Biochemist: The target is an N-acetyltransferase domain-containing protein: MNLSCLQKTIDNMIQIKNSTKQDIKEIFRLYEIATGFQKTRYTVHWPIFDRGLVENEIDENRQWKIEMDGKTACIFATTFDDPKIWEERNEDAAIYIHRIATNPDFRGQNLVAEIVKWAKVYAAEHKKEYIRMDTVGENTKLIAYYGKCGFDYLGPLTLKDTEGLPAHYNNATVSLFEISLKSNR

The starting design is a 63-residue minibinder: MTDDDDDDMTEADFEAYFRIYRAHYEKNPEFREVTLASLRKFYEEYKDEMSPELAEKMREFIQ

Backbone model:
């Protein structure tokens, strides 16, 4: 079996679909794992996220999961605006991806690249011209990884107004990441 | 364990980091000082792990 055949088989096994209310316990389990890892590696880590946030995302079809072999391999959320982080750039037509959390059992499968492939199709369906993400801090390994996924880097910067953002943004430097989908290249 | 945070950096990782920071430096003059500072710190941390050719290119850029 050659590498091209293996890749096609892997692509056919990956399903990206909306999370449901039945997924909420697994979502928070994965958030806890990601946050625990961040606490051991970084000075900034995720807060405990509000359940209502996730419930609203599910109701609005903005919470997503990657399924592989009937198991949740990765979760993420989407929105079409993010004015507190992106300020004047929020007027651009963009998809914003938040809270990517990978199931440890599926580590090393390059699932952010799968999210990017999905997001290009999703953005076209919604007439969006950018795929955007942000992270708190300037994490070398994440920046290199997102660069390999095709993102440009737009940081570091300090946010003007963090009121209403999760606590880990307080007095924080953020890194912004963007893929332009505009035609001409 | 989120994604590949525990894995060692590869040559492809070093190349990607340098590429996106150089692009940022070139496109955004107001960020040139902070971008160079980040590249210098990155170079000092990883210069013995990247290929000699990539290390030299990065060193020449950040001087």
């Amino acid at each position: 079996m050659n590498l091209s055949c293996l890749q096609k088989t892997i692509d056919n096994m990956i399903q990206i679909k909306n999370s449901t209310k039945q997924d909420i316990k697994e979502i928070f389990r994965l958030y806890e794992i990601a946050t625990g890892f961040q606490k051991t590696r970084y000075t900034v880590h995720w807060p405990i996220f509000d359940r209502g946030l996730v419930e609203n995302e599910i109701d609005e079809n903005r919470q997503w999961k990657i399924e592989m072999d009937g198991k949740t391999a990765c979760i993420f959320a989407t929105t079409f605006d993010d004015p507190k982080i992106w300020e004047e750039r929020n007027e651009d037509a963009a998809i914003y991806i938040h809270r990517i959390a990978t199931n440890p059992d599926f580590r090393g499968q390059n699932l952010v690249a799968e999210i990017v492939k999905w997001a290009k199709v999703y953005a076209a369906e919604h007439k969006k011209e950018y795929i955007r993400m942000d992270t708190v801090g300037e994490n070398t390994k994440l920046i290199a990884y997102y660069g390999k996924c095709g993102f440009d880097y737009l940081g570091p910067l300090t946010l003007k107004d963090t009121e209403g953002l999760p606590a880990h943004y307080n007095n924080a430097t953020v890194s912004l990441f963007e893929i332009s989908l505009k035609s001409n290249r | 364990m989120t994604d590949d945070d525990d894995d060692d950096m590869t040559e492809a990782d070093f190349e990607a980091y340098f590429r996106i920071y150089r692009a940022h430096y070139e496109k955004n003059p107001e960020f040139r000082e902070v971008t160079l500072a980040s590249l210098r710190k990155f170079y000092e941390e990883y210069k013995d792990e990247m290929s000699p050719e990539l290390a030299e290119k990065m060193r020449e850029f950040i001087q």

Where do they meet?

Structural biologist: The binder's first helix lies against target Thr140 to Lys148 and the strand around Tyr153. Its second helix reaches target Glu138, Thr140 and Pro156, and its acidic N-terminal loop sits near target Phe37 and Arg41. Every structure and effect here is computed, not measured.

Biochemist: Call the best design so far the template. What does the first step, Met1Val/Phe42Asp, do?

Structural biologist: It is predicted to be severely damaging. Met1 has no stable contact, while Phe42 in helix 2 rests against target Thr140. The variant cannot be placed reliably, so a penalty for swapping that ring for a charge is only an inference.

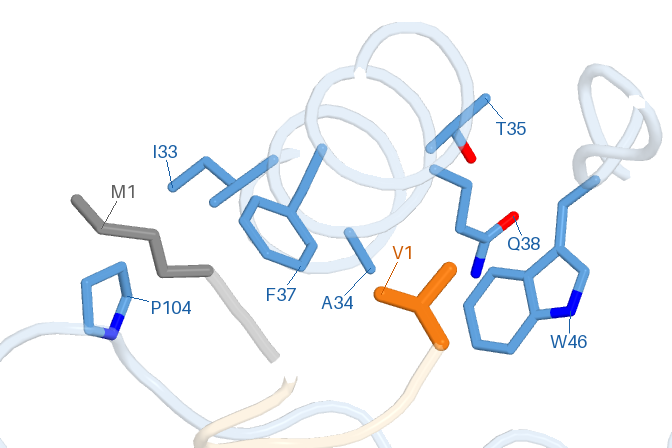
Met1Val overlaid on the earlier pose, with the old side chain gray, the new orange, and target residues including Phe37 and Trp46 blue. The close-ups each come from a single predicted structure, whose polar contacts are dashed; the description keeps to bonds found in a majority of the models.

Biochemist: And Thr2Asp/Val34His?

Structural biologist: Computed binding goes up, and this becomes the template. Thr2 only grazes the target, whereas Asp2 meets its Ile100 and hydrogen-bonds to its Thr102. In helix 2, His34 keeps valine's contact with target Pro156 and adds a hydrogen bond to Glu138. Either new polar pairing could be responsible.

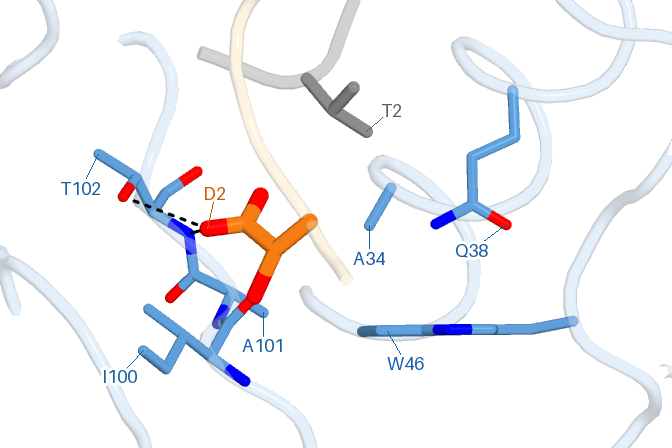
Thr2Asp near target Ile100 and Thr102, with the old binder overlaid on the new pose.

Biochemist: What about Asp6Ser/Lys27His/Phe31Met?

Structural biologist: These mutations are predicted to destabilize the complex greatly. Ser6 loses light loop contacts, His27 in helix 1 loses lysine's salt bridge to target Asp152, and Met31 in helix 2 retains target Pro156 but not Gly155. Lost charge pairing and packing may both contribute.

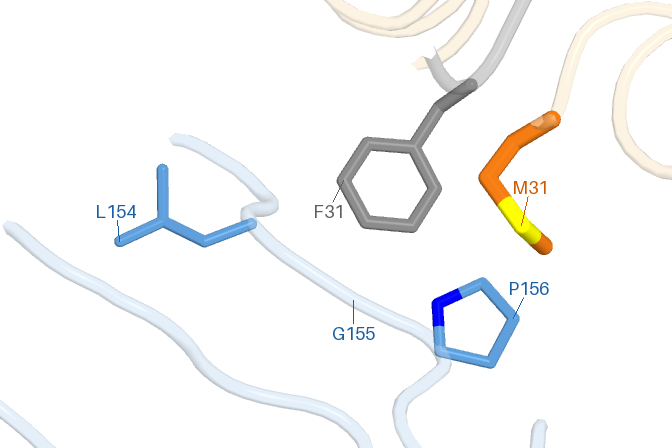
Phe31Met beside target Leu154, Gly155 and Pro156.

Biochemist: Ala12Glu/Ile20Trp, both in helix 1?

Structural biologist: Computed binding drops sharply, leaving no dependable pose. Ala12 merely brushes target Lys148, but Ile20 nestles against Ile143, Asp152 and Tyr153, where tryptophan is plausibly too bulky.

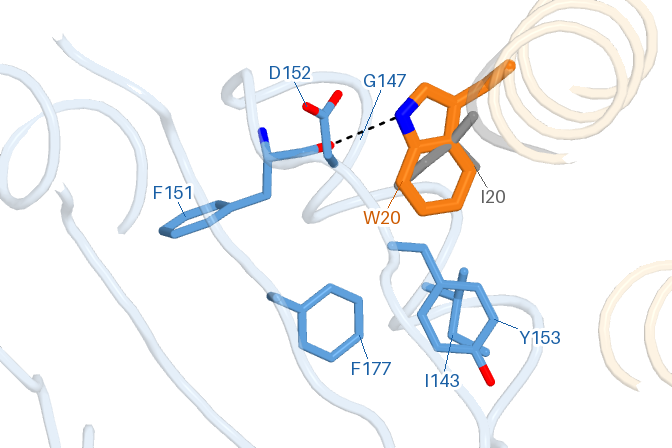
Ile20Trp among target Ile143, Gly147 and Tyr153.

Biochemist: How does Asp4Met/Arg19Gln/Phe31Tyr fare?

Structural biologist: It is predicted to be very damaging, and its placement is uncertain. In the template, Asp4 skims target Arg107, Arg19 in helix 1 hydrogen-bonds to the target's Gly147 backbone, and Phe31 covers its Gly155 and Pro156. The shorter glutamine might not reach that backbone.

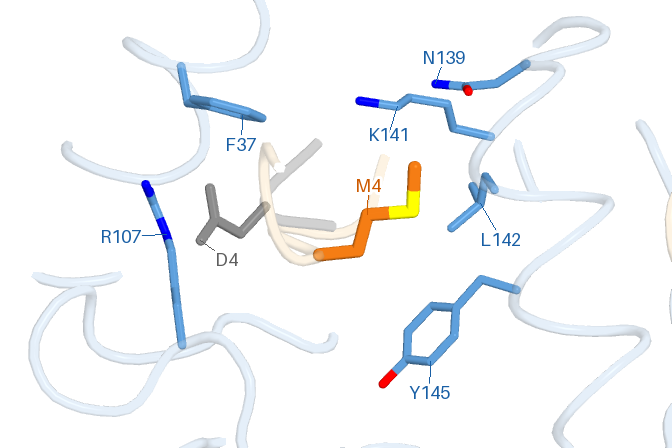
Asp4Met near target Arg107, Lys141 and Tyr145.

Biochemist: And Met1Leu/Ala12Val?

Structural biologist: Computed binding goes down. Residue 1 trades a backbone hydrogen bond with target Gln38 for packing against Leu142, and Val12 leans on target Lys148. Binder His24 also loses its bond to the target's Gly155 backbone, so the added packing may not repay the lost hydrogen bonds.

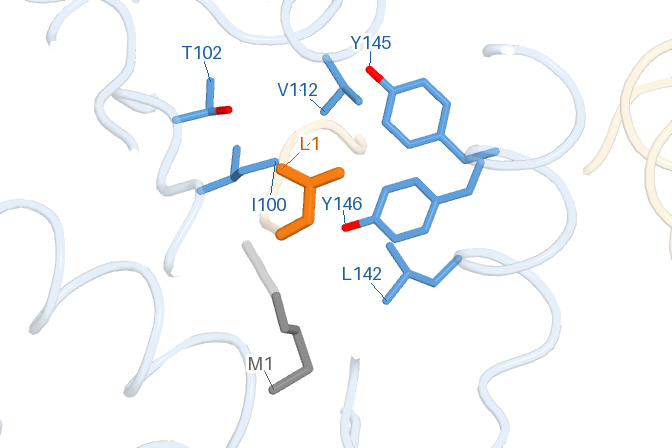
Met1Leu near target Leu142 and Tyr145, with the old binder overlaid on the new pose.

Biochemist: What happens with Asp5Tyr/Tyr21Met?

Structural biologist: The pair is predicted to be advantageous and is carried forward. Local contacts don't explain why: residue 5 loses a backbone bond to target Arg41, and Met21 in helix 1 keeps target Tyr153 but gives up Ile143 and a hydrogen bond to Glu138. Perhaps the loop settles better, since binder Asp3 gains hydrogen bonds to target Thr102 and Arg107.

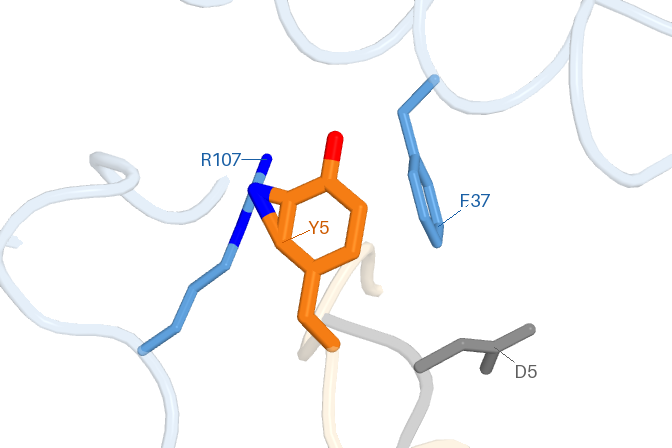
Asp5Tyr near target Phe37 and Arg107, with the old binder overlaid on the new pose.

Biochemist: Asp4Gln/Ala12Ser/Tyr17Phe?

Structural biologist: That step is predicted to destabilize the complex. Ser12 gains a hydrogen bond to target Lys148, and Phe17 in helix 1 preserves packing against target Thr140 and Ile143. However, Gln4 loses aspartate's bond to the target's Gly108 backbone, and binder Asp3 loses both recent bonds, which may outweigh the gain.

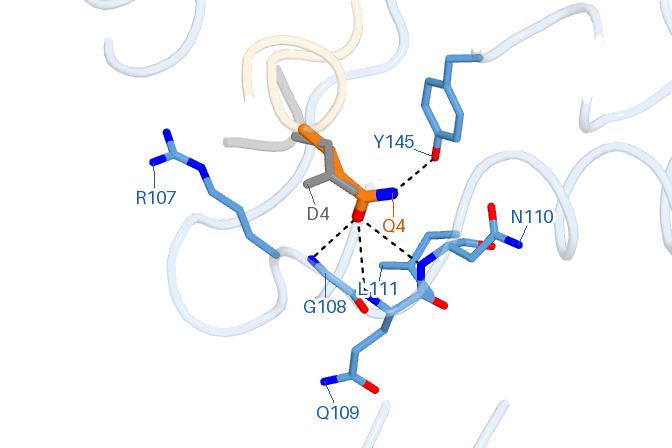
Asp4Gln beside target Arg107, Gly108 and Tyr145.

Biochemist: What about Phe31Trp/Phe42Asp in helix 2?

Structural biologist: Computed binding falls steeply. Trp31 touches target Pro156 but no longer Gly155. Asp42 still meets target Thr140 and even hydrogen-bonds to it, yet the cost of stripping water from a carboxylate may exceed that benefit. Several loop interactions also disappear.

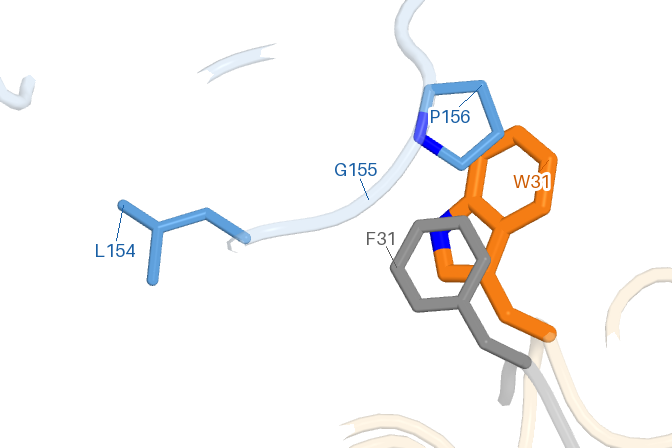
Phe31Trp beside target Gly155 and Pro156.

Biochemist: And Ala16Pro/His34Tyr?

Structural biologist: This is predicted to be damaging, though both keep their contacts: Pro16 with target Lys148, and Tyr34 with target Glu138 and Pro156, plus a new hydrogen bond to Tyr153. Proline lacks a backbone amide hydrogen and may disturb helix 1.

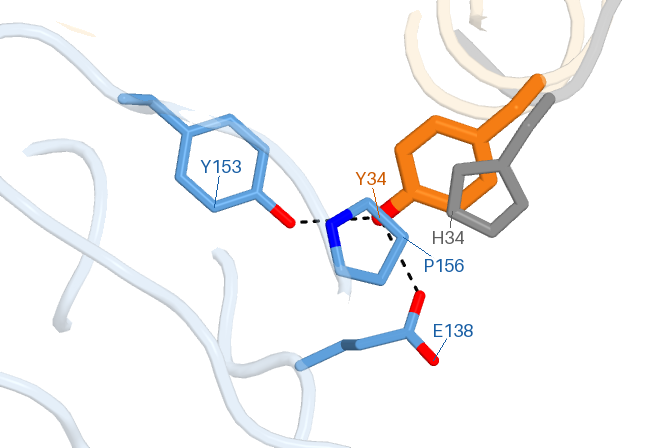
His34Tyr among target Glu138, Tyr153 and Pro156.

Biochemist: How about Met1Asn/Asp13Glu/His24Phe?

Structural biologist: They are predicted to stabilize the complex and join the template. Asn1 exchanges methionine's packing for hydrogen bonds to the target backbone at Arg99 and Asp134. In helix 1, the longer Glu13 keeps the salt bridge to target Lys148 and adds packing there and at Ala144. Phe24 gives up histidine's bonds to the target backbone but covers Tyr153 through Pro156, suggesting that this strand suits a nonpolar ring.

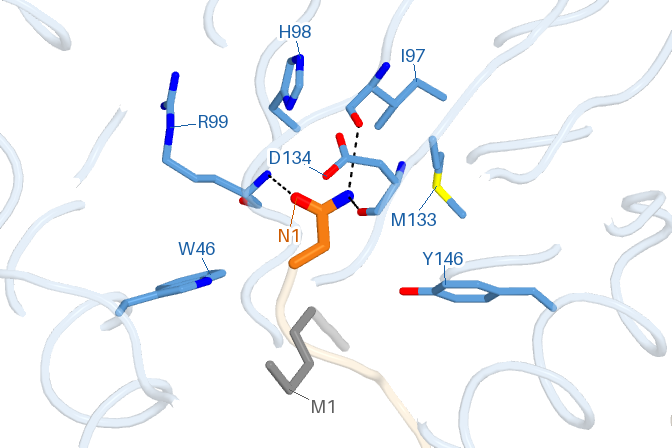
Met1Asn near target Arg99 and Asp134.

Biochemist: Asp4Tyr/Arg19Ala/Tyr46Gln?

Structural biologist: Computed binding declines. Residue 4 swaps hydrogen bonds with target Asn110 and Tyr145 for packing against Lys141, Leu142 and Tyr145. Ala19 cannot make arginine's bond to target Gly147, a plausible cost, and Gln46 in helix 2 loses a faint contact with target Lys141.

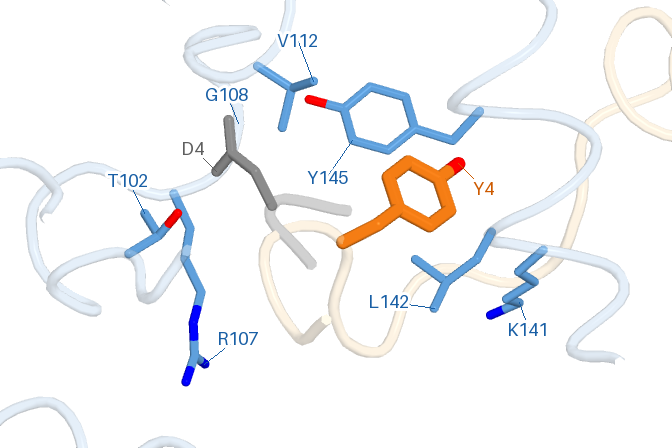
Asp4Tyr near target Lys141, Leu142 and Tyr145.

Biochemist: And Asp4Tyr/Phe31His/Met58Val?

Structural biologist: This combination is predicted to be advantageous and is kept, though the contacts offer little explanation. Tyr4 loses aspartate's hydrogen bonds and just grazes target Thr102, His31 retains target Pro156, and residue 58 in helix 3 has no stable target contact either way. Binder His34 does gain packing against target Glu138.

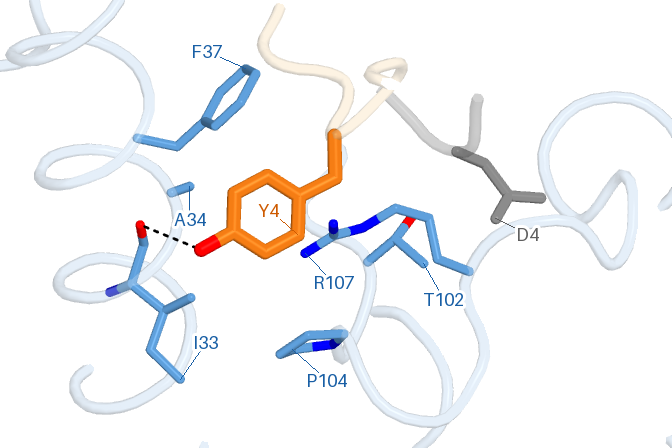
Asp4Tyr near target Phe37 and Thr102, with the old binder overlaid on the new pose.

Biochemist: What does Phe24Ile/Phe42Asn do?

Structural biologist: It is predicted to destabilize the complex badly, with no trustworthy pose. Branched isoleucine may fail to cover target Tyr153 through Pro156 as Phe24 does. Phe42 only brushes target Thr140 here, but might support the binder's own fold.

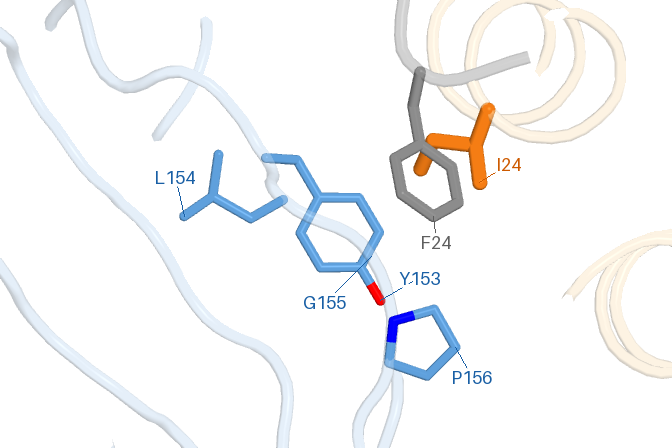
Phe24Ile against target Tyr153 through Pro156.

Biochemist: And Tyr17Gly/Met21Ala/Tyr46Phe?

Structural biologist: Computed binding plunges, and the arrangement becomes uncertain. Tyr17 covers target Thr140, Ile143 and Ala144, Met21 meets target Tyr153, and Tyr46 makes only glancing contacts. Truncating the first two probably removes packing, and glycine may loosen the helix.

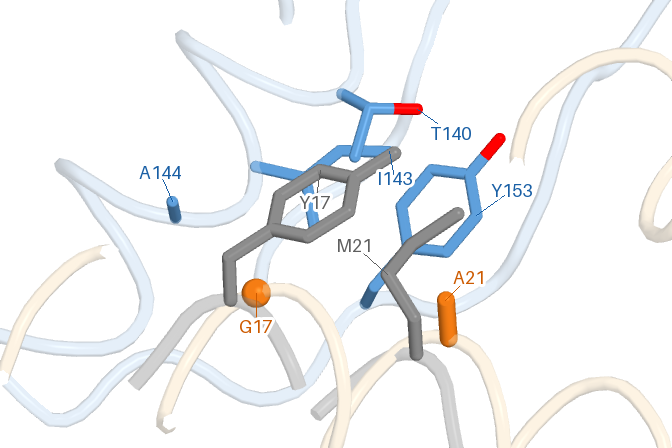
Tyr17Gly/Met21Ala opposite target Thr140, Ile143, Ala144 and Tyr153.

Biochemist: Which design is best overall?

Structural biologist: The one carrying Met1Asn/Thr2Asp/Asp4Tyr/Asp5Tyr/Asp13Glu/Tyr21Met/His24Phe/Phe31His/Val34His/Met58Val: NDDYYDDDMTEAEFEAYFRIMRAFYEKNPEHREHTLASLRKFYEEYKDEMSPELAEKVREFIQ

Its predicted binding is far better than the starting design's, and its interface is modelled with confidence.

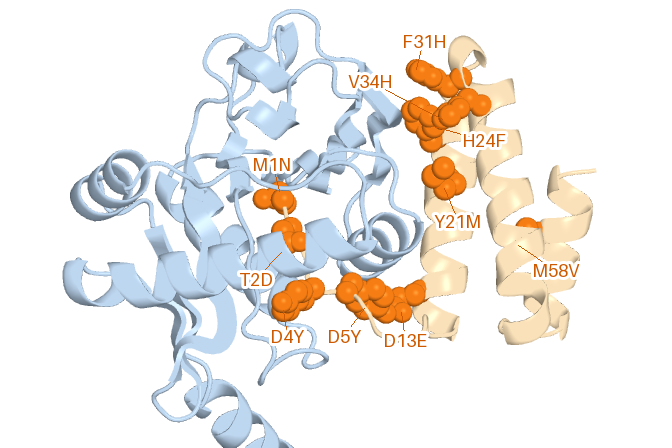
The final complex, with the target pale blue, the binder pale orange and changed side chains as orange spheres.

Biochemist: So what does this target want from a binder?

Structural biologist: The predictions favor a nonpolar face on helix 1, covering target Ile143 and the Tyr153 strand: aromatic rings at binder positions 17 and 24, and medium-sized hydrophobic side chains at 20 and 21. Polar partners border it, with Glu13 meeting target Lys148, Arg19 the target's Gly147 backbone, and His34 target Glu138. Histidine fits at 31, against target Pro156. Loop contacts shift between models and are a weaker guide.

The predictions disfavor great bulk at 20, proline or glycine within helix 1, losing Arg19, and small polar replacements for Phe42. Because the mutations come in groups, each of these preferences remains an inference.